Student: A glutamine flanked by aromatic side chains marks this site on a DUF3060 domain-containing protein from Mycobacteriaceae.

The target reads: MKWTAWAGALLALAAGCLGGAATAHAVPGDIHIYGVHETHVLDCNGGTLFVNGVNVTIHAVGSCWAVTMQGSQNTVIAENIVNDVTVYGYDQTVYYHNGDPLLFDRGRELGMTNRLQRVPA

The starting minibinder, 67 residues long, reads: QKKMTVKEIREFHRYVFLETVKAMKKKGMKVSSEFIERIYRMFGFRLDEELEYMRLRGEAVEEVEEA

Here is the predicted structure of the unmutated complex.
């Protein structure tokens, strides 16, 4: 979550410490990552992580409500995902240590390969 | 921190789409024009959803027409 607050462009790197910034409520504060060949460490803080990129790696600490990822060669390694994972594209990976989210691999419908699974910490 | 404009978001999504097709070709997948069209529609629907979501939350800036 963290978009919070306001209008800001919410980047994972936005001081990180604003990961919550203004609001702790039921409305998700979401993080949108637009990147190419980047690595991020961020806290979803109960919101949804949206990734649009190429060869982006994200270490998501804390708890994510959901992860939605589009592109190719992106990787998310999350501590916990609660509700769902949805992936559009090719050669992407979502690993999570905890949670029992619904897994939707939209690339699979087109014969594309992605990897969505729980893994040991 | 600067918000991305809708135009910048669309351009980035197009870049991601093209790089995805490129990655598939590098792996030896046959990528026919019909297959590309299906991928394009998939990415396009996702882009529309993302833009609407960001608009409702005030997280994307509308383009100023610069022509």

Tutor: That glutamine is the target's Gln70, and two binder helices lie across the surrounding strands and loops. All structures and outcomes here are model predictions, so experiments might show something different. Each round edits the parent sequence, the best binder so far.

Student: Do asparagine in place of His13 and leucine in place of Glu19, both in the first helix, strengthen binding?

Tutor: Yes, they strengthen predicted binding, and both enter the parent sequence. Asparagine keeps histidine's hydrogen bond to the target's Asn52 and Gln70. Glutamate touched the target's Val54, while leucine also reaches Val36. A nonpolar side chain plausibly suits those valines, though neither edit is tried alone.

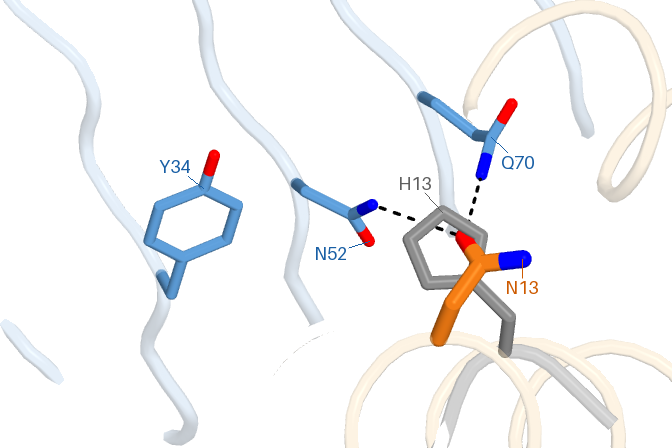
Asparagine (orange) in place of His13 (gray), with the target's Tyr34, Asn52 and Gln70 (blue). The close-ups each come from a single predicted structure, whose polar contacts are dashed; the description keeps to bonds found in a majority of the models.

Student: Characterise the outcome of isoleucine in place of Leu18 and histidine in place of Met24.

Tutor: Greatly impaired binding is predicted, so the parent sequence stays. Position 18 has no lasting target contact either way. Met24, in the first helix, rests against the target's Tyr90 and Met112; histidine keeps only Tyr90, and the binder shifts. A polar ring may fit that greasy spot poorly.

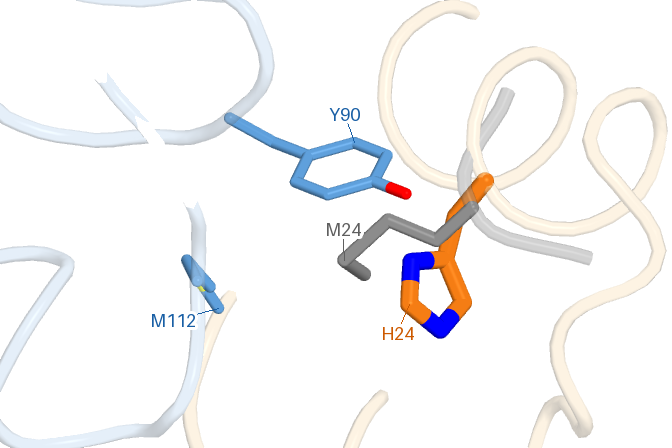
Histidine in place of Met24, with the target's Tyr90 and Met112.

Student: Are aspartate in place of Ser33 and leucine in place of Phe35, in the second helix, bad news?

Tutor: No, they are predicted to be good news, and both carry forward. Position 33 stays off the target. Phe35 touched the target's Leu110 and Met112, and leucine keeps just Leu110, so the contacts do not explain the gain.

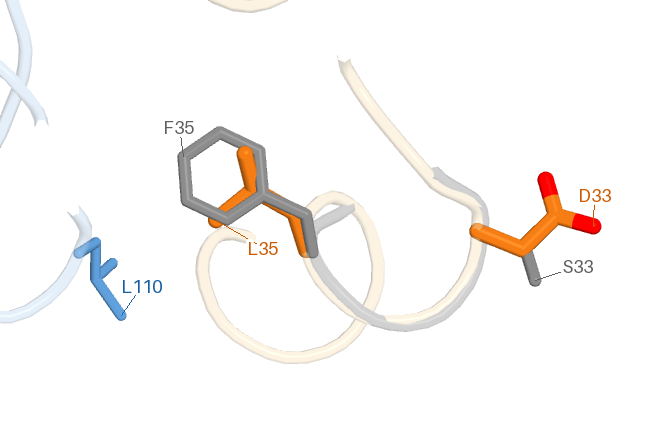
Aspartate in place of Ser33 and leucine in place of Phe35, with the target's Leu110 and the old binder overlaid on the new pose.

Student: Do leucine in place of Glu50 and glutamate in place of Arg57 make a better or worse binder?

Tutor: A worse one, as modelled, and both are dropped. These second-helix residues lose their partners: Glu50 had hydrogen bonds to the target's His32 and Tyr34, and Arg57 a salt bridge to its Asp30. Leucine cannot supply such bonds, and glutamate shares aspartate's charge.

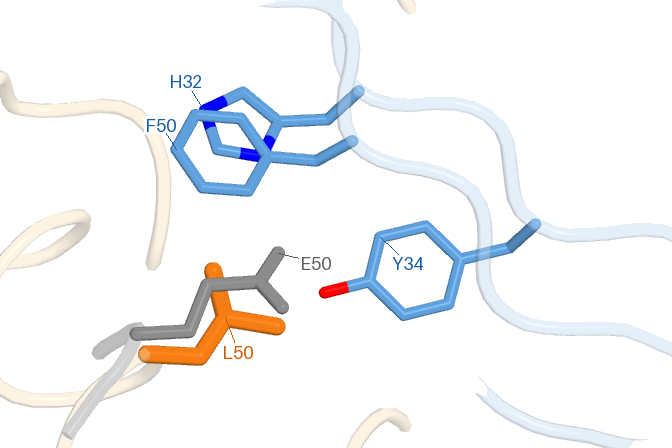
Leucine in place of Glu50, with the target's His32, Tyr34 and Phe50.

Student: Do phenylalanine in place of Leu19 and glutamate in place of Arg46 strengthen binding?

Tutor: No, predicted binding gets weaker, and neither is kept. Phenylalanine retains the target's Val54 but trades Val36 for Ser72 and Gln73. Arg46, in the second helix, lies along the target's Gln70 and Tyr88, contacts the shorter glutamate loses as the binder moves.

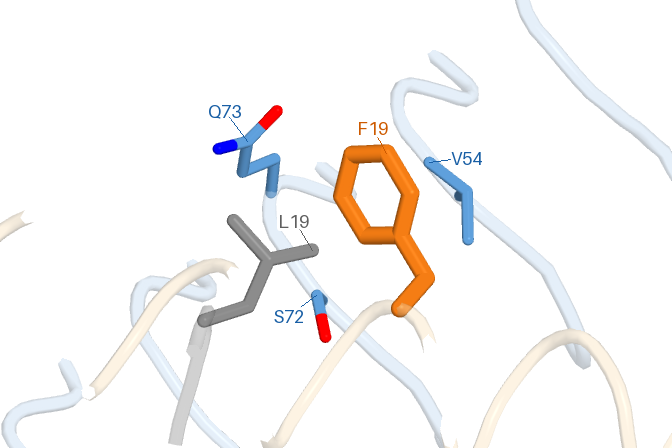
Phenylalanine in place of Leu19, with the target's Val54, Ser72 and Gln73 and the old binder overlaid on the new pose.

Student: Characterise isoleucine in place of Arg38 with glutamine in place of Leu47.

Tutor: Impaired binding is expected, so both second-helix edits go. Isoleucine still meets the target's Leu110, as arginine did, but the binder's Met42 loses that contact. Leu47 only grazed the target, and glutamine makes no lasting contact. The cause is unclear.

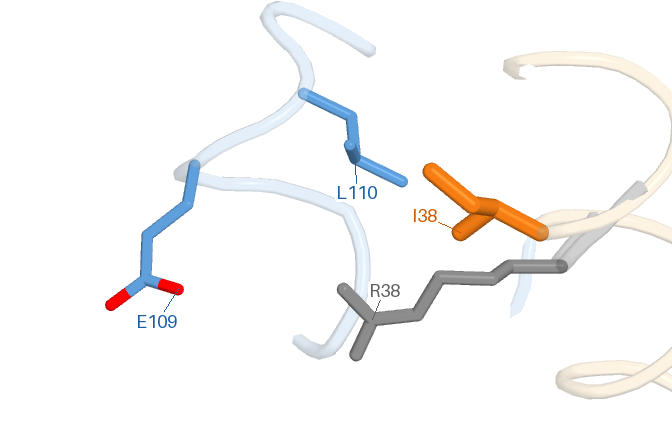
Isoleucine in place of Arg38, with the target's Glu109 and Leu110.

Student: Are glutamate in place of Arg46 and glutamine in place of Arg57 bad news?

Tutor: Yes, bad news in the prediction, and the parent sequence stands. Position 46 again releases the target's Gln70 and Tyr88, and the salt bridge to its Asp30 goes. Both rounds with Glu46 shift the binder and break its Asn13 bond to Gln70, suggesting that arginine helps seat it.

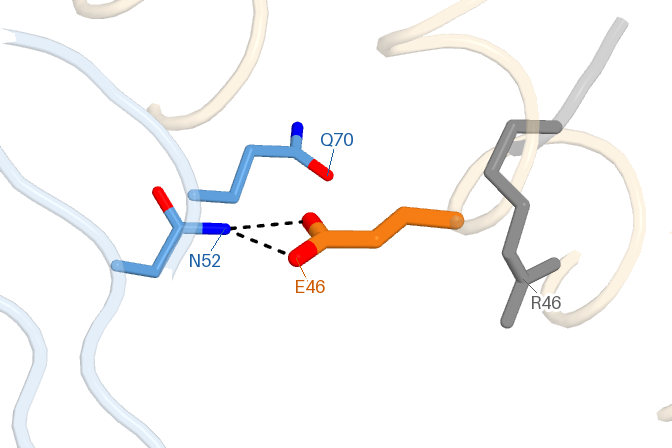
Glutamate in place of Arg46, with the target's Asn52 and Gln70 and the old binder overlaid on the new pose.

Student: Better or worse with serine in place of Met42 and phenylalanine in place of Tyr53?

Tutor: A far worse binder is predicted, and neither second-helix edit survives. Met42 spans the target's Tyr88, Arg106 and Leu110, whereas little serine only brushes the surface. Position 53 loses the target's Phe50, and the binder shifts. Lost nonpolar bulk at 42 is a likely contributor.

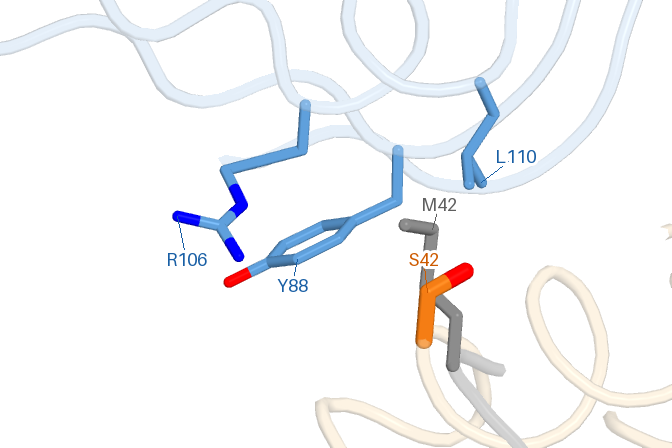
Serine in place of Met42, with the target's Tyr88, Arg106 and Leu110.

Student: Do leucine in place of Gln1 and asparagine in place of Phe43 strengthen binding?

Tutor: No, computed binding gets much weaker, so both are discarded. Gln1, at the binder's tip, had little contact to lose. Phe43, in the second helix, covers the target's Gln70, Gly71, Tyr88 and Gly89. Asparagine hydrogen-bonds to Gln70 but abandons the rest. Glycines leave backbone exposed, which a broad ring probably covers better.

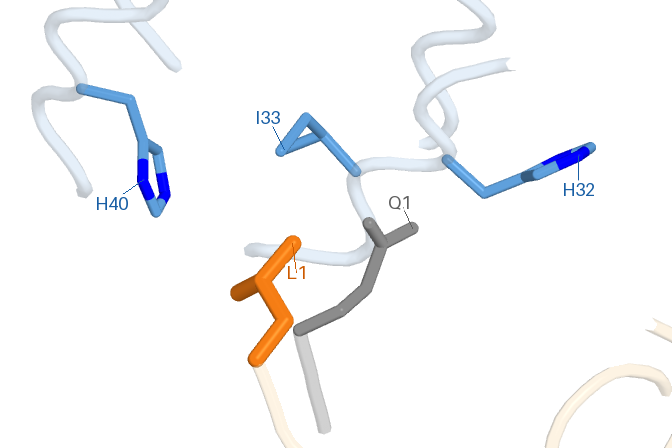
Leucine in place of Gln1, with the target's His32, Ile33 and His40 and the old binder overlaid on the new pose.

Student: Characterise asparagine in place of Tyr15 with lysine in place of Arg57.

Tutor: Essentially unchanged binding is predicted, and the parent sequence stays. Position 15, in the first helix, loses the target's Val36, and lysine does not keep the bridge to its Asp30. Both contacts may be dispensable, although the binder's shift could compensate.

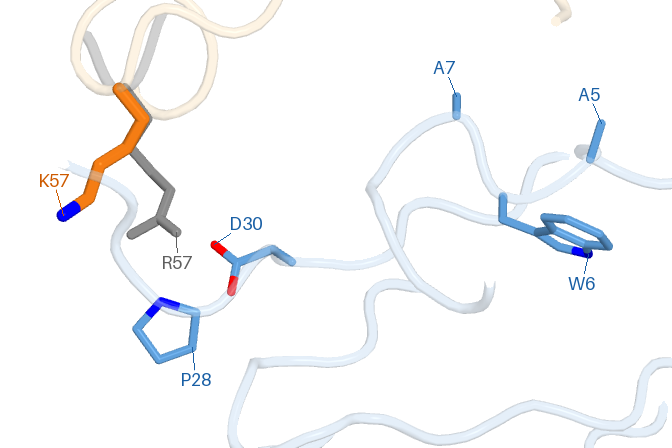
Lysine in place of Arg57, with the target's Pro28, Asp30 and nearby residues.

Student: Are lysine in place of Leu19 and proline in place of Arg57 bad news?

Tutor: Yes, very bad news for predicted binding, and both are rejected. Lysine keeps the target's Val54, loses Val36 and brings charge to a nonpolar patch. Proline loses the target's Asp30 and may distort the helix. The binder moves, pulling its Arg46 off the target's Gln70 and Tyr88.

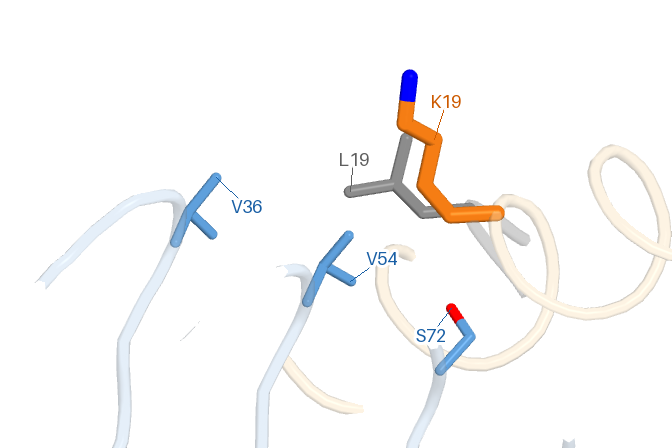
Lysine in place of Leu19, with the target's Val36, Val54 and Ser72.

Student: Better or worse with glutamate in place of Met29 and isoleucine in place of Leu51?

Tutor: A better binder, by prediction, and both join the parent sequence. In the loop between the helices, glutamate keeps methionine's contact with the target's Tyr90 and adds a hydrogen bond. The binder's Lys27 gains a salt bridge to the target's Asp91. These polar links may help, though position 51, off the target, could also contribute.

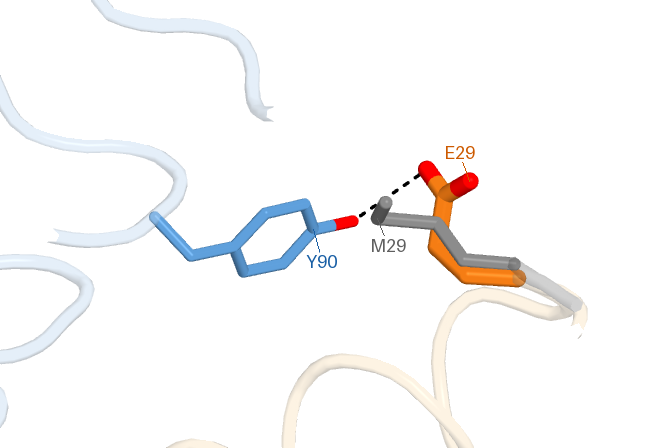
Glutamate in place of Met29, with the target's Tyr90 and the old binder overlaid on the new pose.

Student: Do leucine in place of Ile9 and valine in place of Phe43 strengthen binding?

Tutor: No, modelled binding weakens sharply, and neither is retained. Position 9, in the first helix, still touches the target's Tyr34. Valine keeps only Gln70 of phenylalanine's target partners, and the backbone hydrogen bond there goes. Together with the asparagine result, this suggests that position 43 needs size as well as nonpolar character.

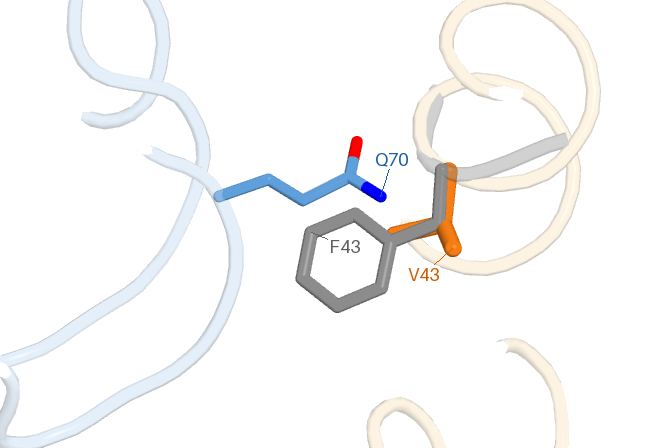
Valine in place of Phe43, with the target's Gln70 and the old binder overlaid on the new pose.

Student: Characterise leucine in place of Phe12 with leucine in place of Tyr53.

Tutor: Impaired binding is predicted, so the parent sequence holds. Phe12, in the first helix, stretches across the target's Tyr34, Gly35 and Val36, while leucine reaches only Tyr34. Tyr53 was hardly in contact, so reduced coverage at 12 seems the likelier cause.

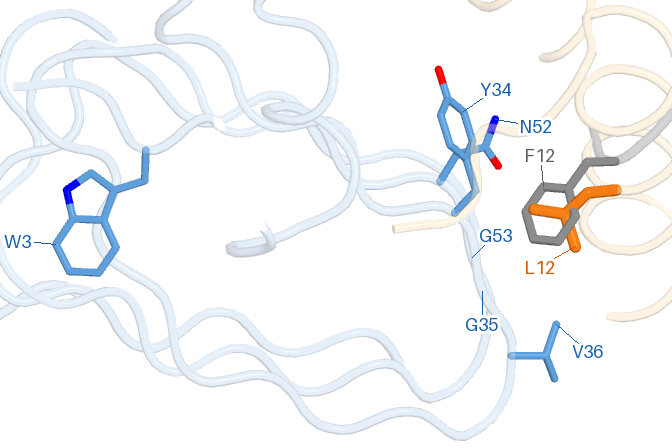
Leucine in place of Phe12, with the target's Tyr34, Gly35, Val36 and nearby residues.

Student: Are threonine in place of Arg46 and glutamate in place of Arg57 bad news?

Tutor: Yes, the prediction is unfavorable, and both are dropped. Threonine keeps the target's Tyr88 and swaps packing for a hydrogen bond at Gln70. Arg57 only skims the target in this parent sequence; glutamate bonds to the target's His32 but sits near its Asp30, where repulsion may count against it.

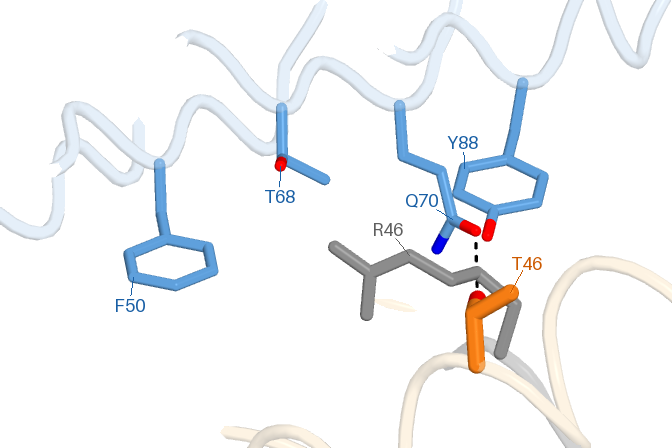
Threonine in place of Arg46, with the target's Phe50, Thr68, Gln70 and Tyr88.

Student: Better or worse with tryptophan in place of Phe12 and alanine in place of Glu50?

Tutor: A worse binder is expected, and neither carries forward. Tryptophan keeps phenylalanine's contacts and adds a hydrogen bond to the target's Asn52 backbone. Alanine forfeits glutamate's bonds to the target's His32 and Tyr34, and the binder shifts. That loss may outweigh the addition, or the larger ring may itself disturb the fit.

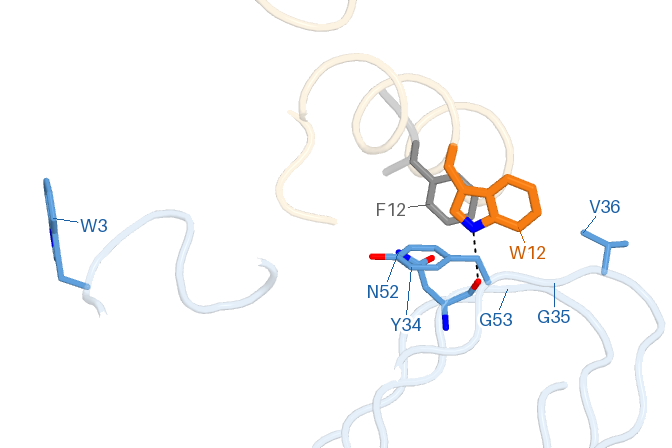
Tryptophan in place of Phe12, with the target's Tyr34, Gly35, Val36, Asn52 and nearby residues.

Student: Do valine in place of Ile9 and threonine in place of Arg46 strengthen binding?

Tutor: No, predicted binding gets weaker, and the parent sequence remains. Valine still meets the target's Tyr34. Threonine keeps the target's Gln70 and Tyr88 and adds a hydrogen bond, yet the binder's Met42, Phe43 and Glu50 each lose some packing. Arginine's length may help position these neighbors.

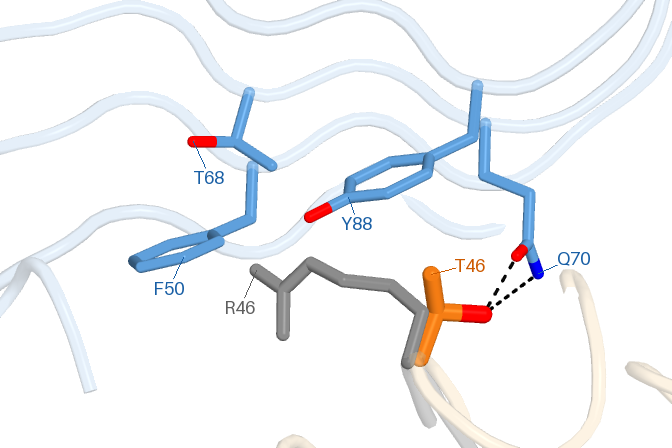
Threonine in place of Arg46, with the target's Gln70, Tyr88, Phe50 and Thr68.

Student: Characterise methionine in place of Leu35 with proline in place of Met54.

Tutor: Impaired binding is predicted, and both are discarded. Methionine contacts the target's Leu110 more fully than leucine did. Proline, however, loses Met54's contact with the target's His32, and the binder's Glu50 loses its hydrogen bonds. Proline probably disrupts this part of the second helix.

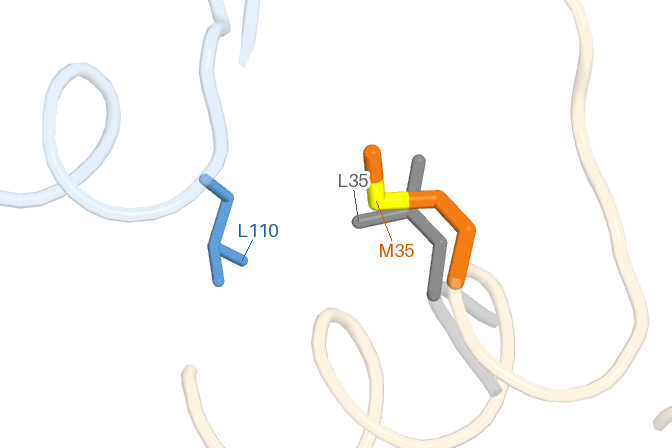
Methionine in place of Leu35, with the target's Leu110.

Student: Which design comes out best?

Tutor: The one carrying Asn13, Leu19, Glu29, Asp33, Leu35 and Ile51. It is predicted to bind far better than the start, with a confidently modelled interface.

Its sequence reads: QKKMTVKEIREFNRYVFLLTVKAMKKKGEKVSDELIERIYRMFGFRLDEEIEYMRLRGEAVEEVEEA

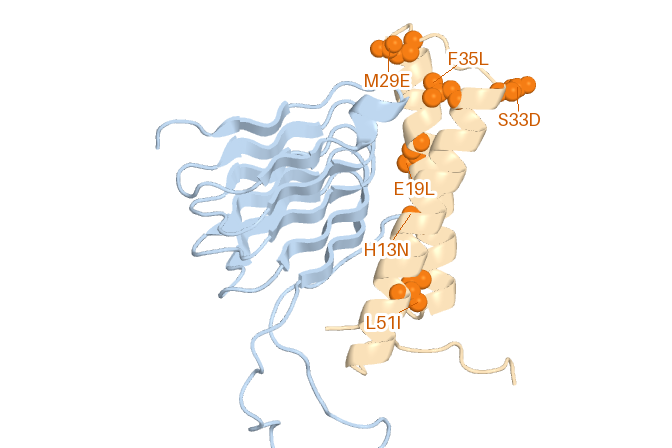
The final complex, with the target pale blue, the binder pale orange and side chains that differ from the start as orange spheres.

Student: What does this target want from a binder?

Tutor: Edits come in pairs, so single-position preferences are inferences. The predictions favor a nonpolar core on the binder: Phe43 over the target's Gln70 and nearby glycines, Met42 against its Tyr88 and Leu110, and Met24 against its Tyr90 and Met112. The binder's Phe12 and Leu19 extend that cover across the target's Tyr34, Val36 and Val54.

Around this core, they favor hydrogen bonds from the binder's Asn13 to the target's Asn52 and Gln70, from Glu50 to its His32 and Tyr34, and from Glu29 to its Tyr90, with a long arginine at binder position 46. They disfavor shrinking binder positions 12, 42, 43 or 46, putting a polar ring at 24 or charge at 19, removing the carboxylate at 50, and placing proline in the second helix.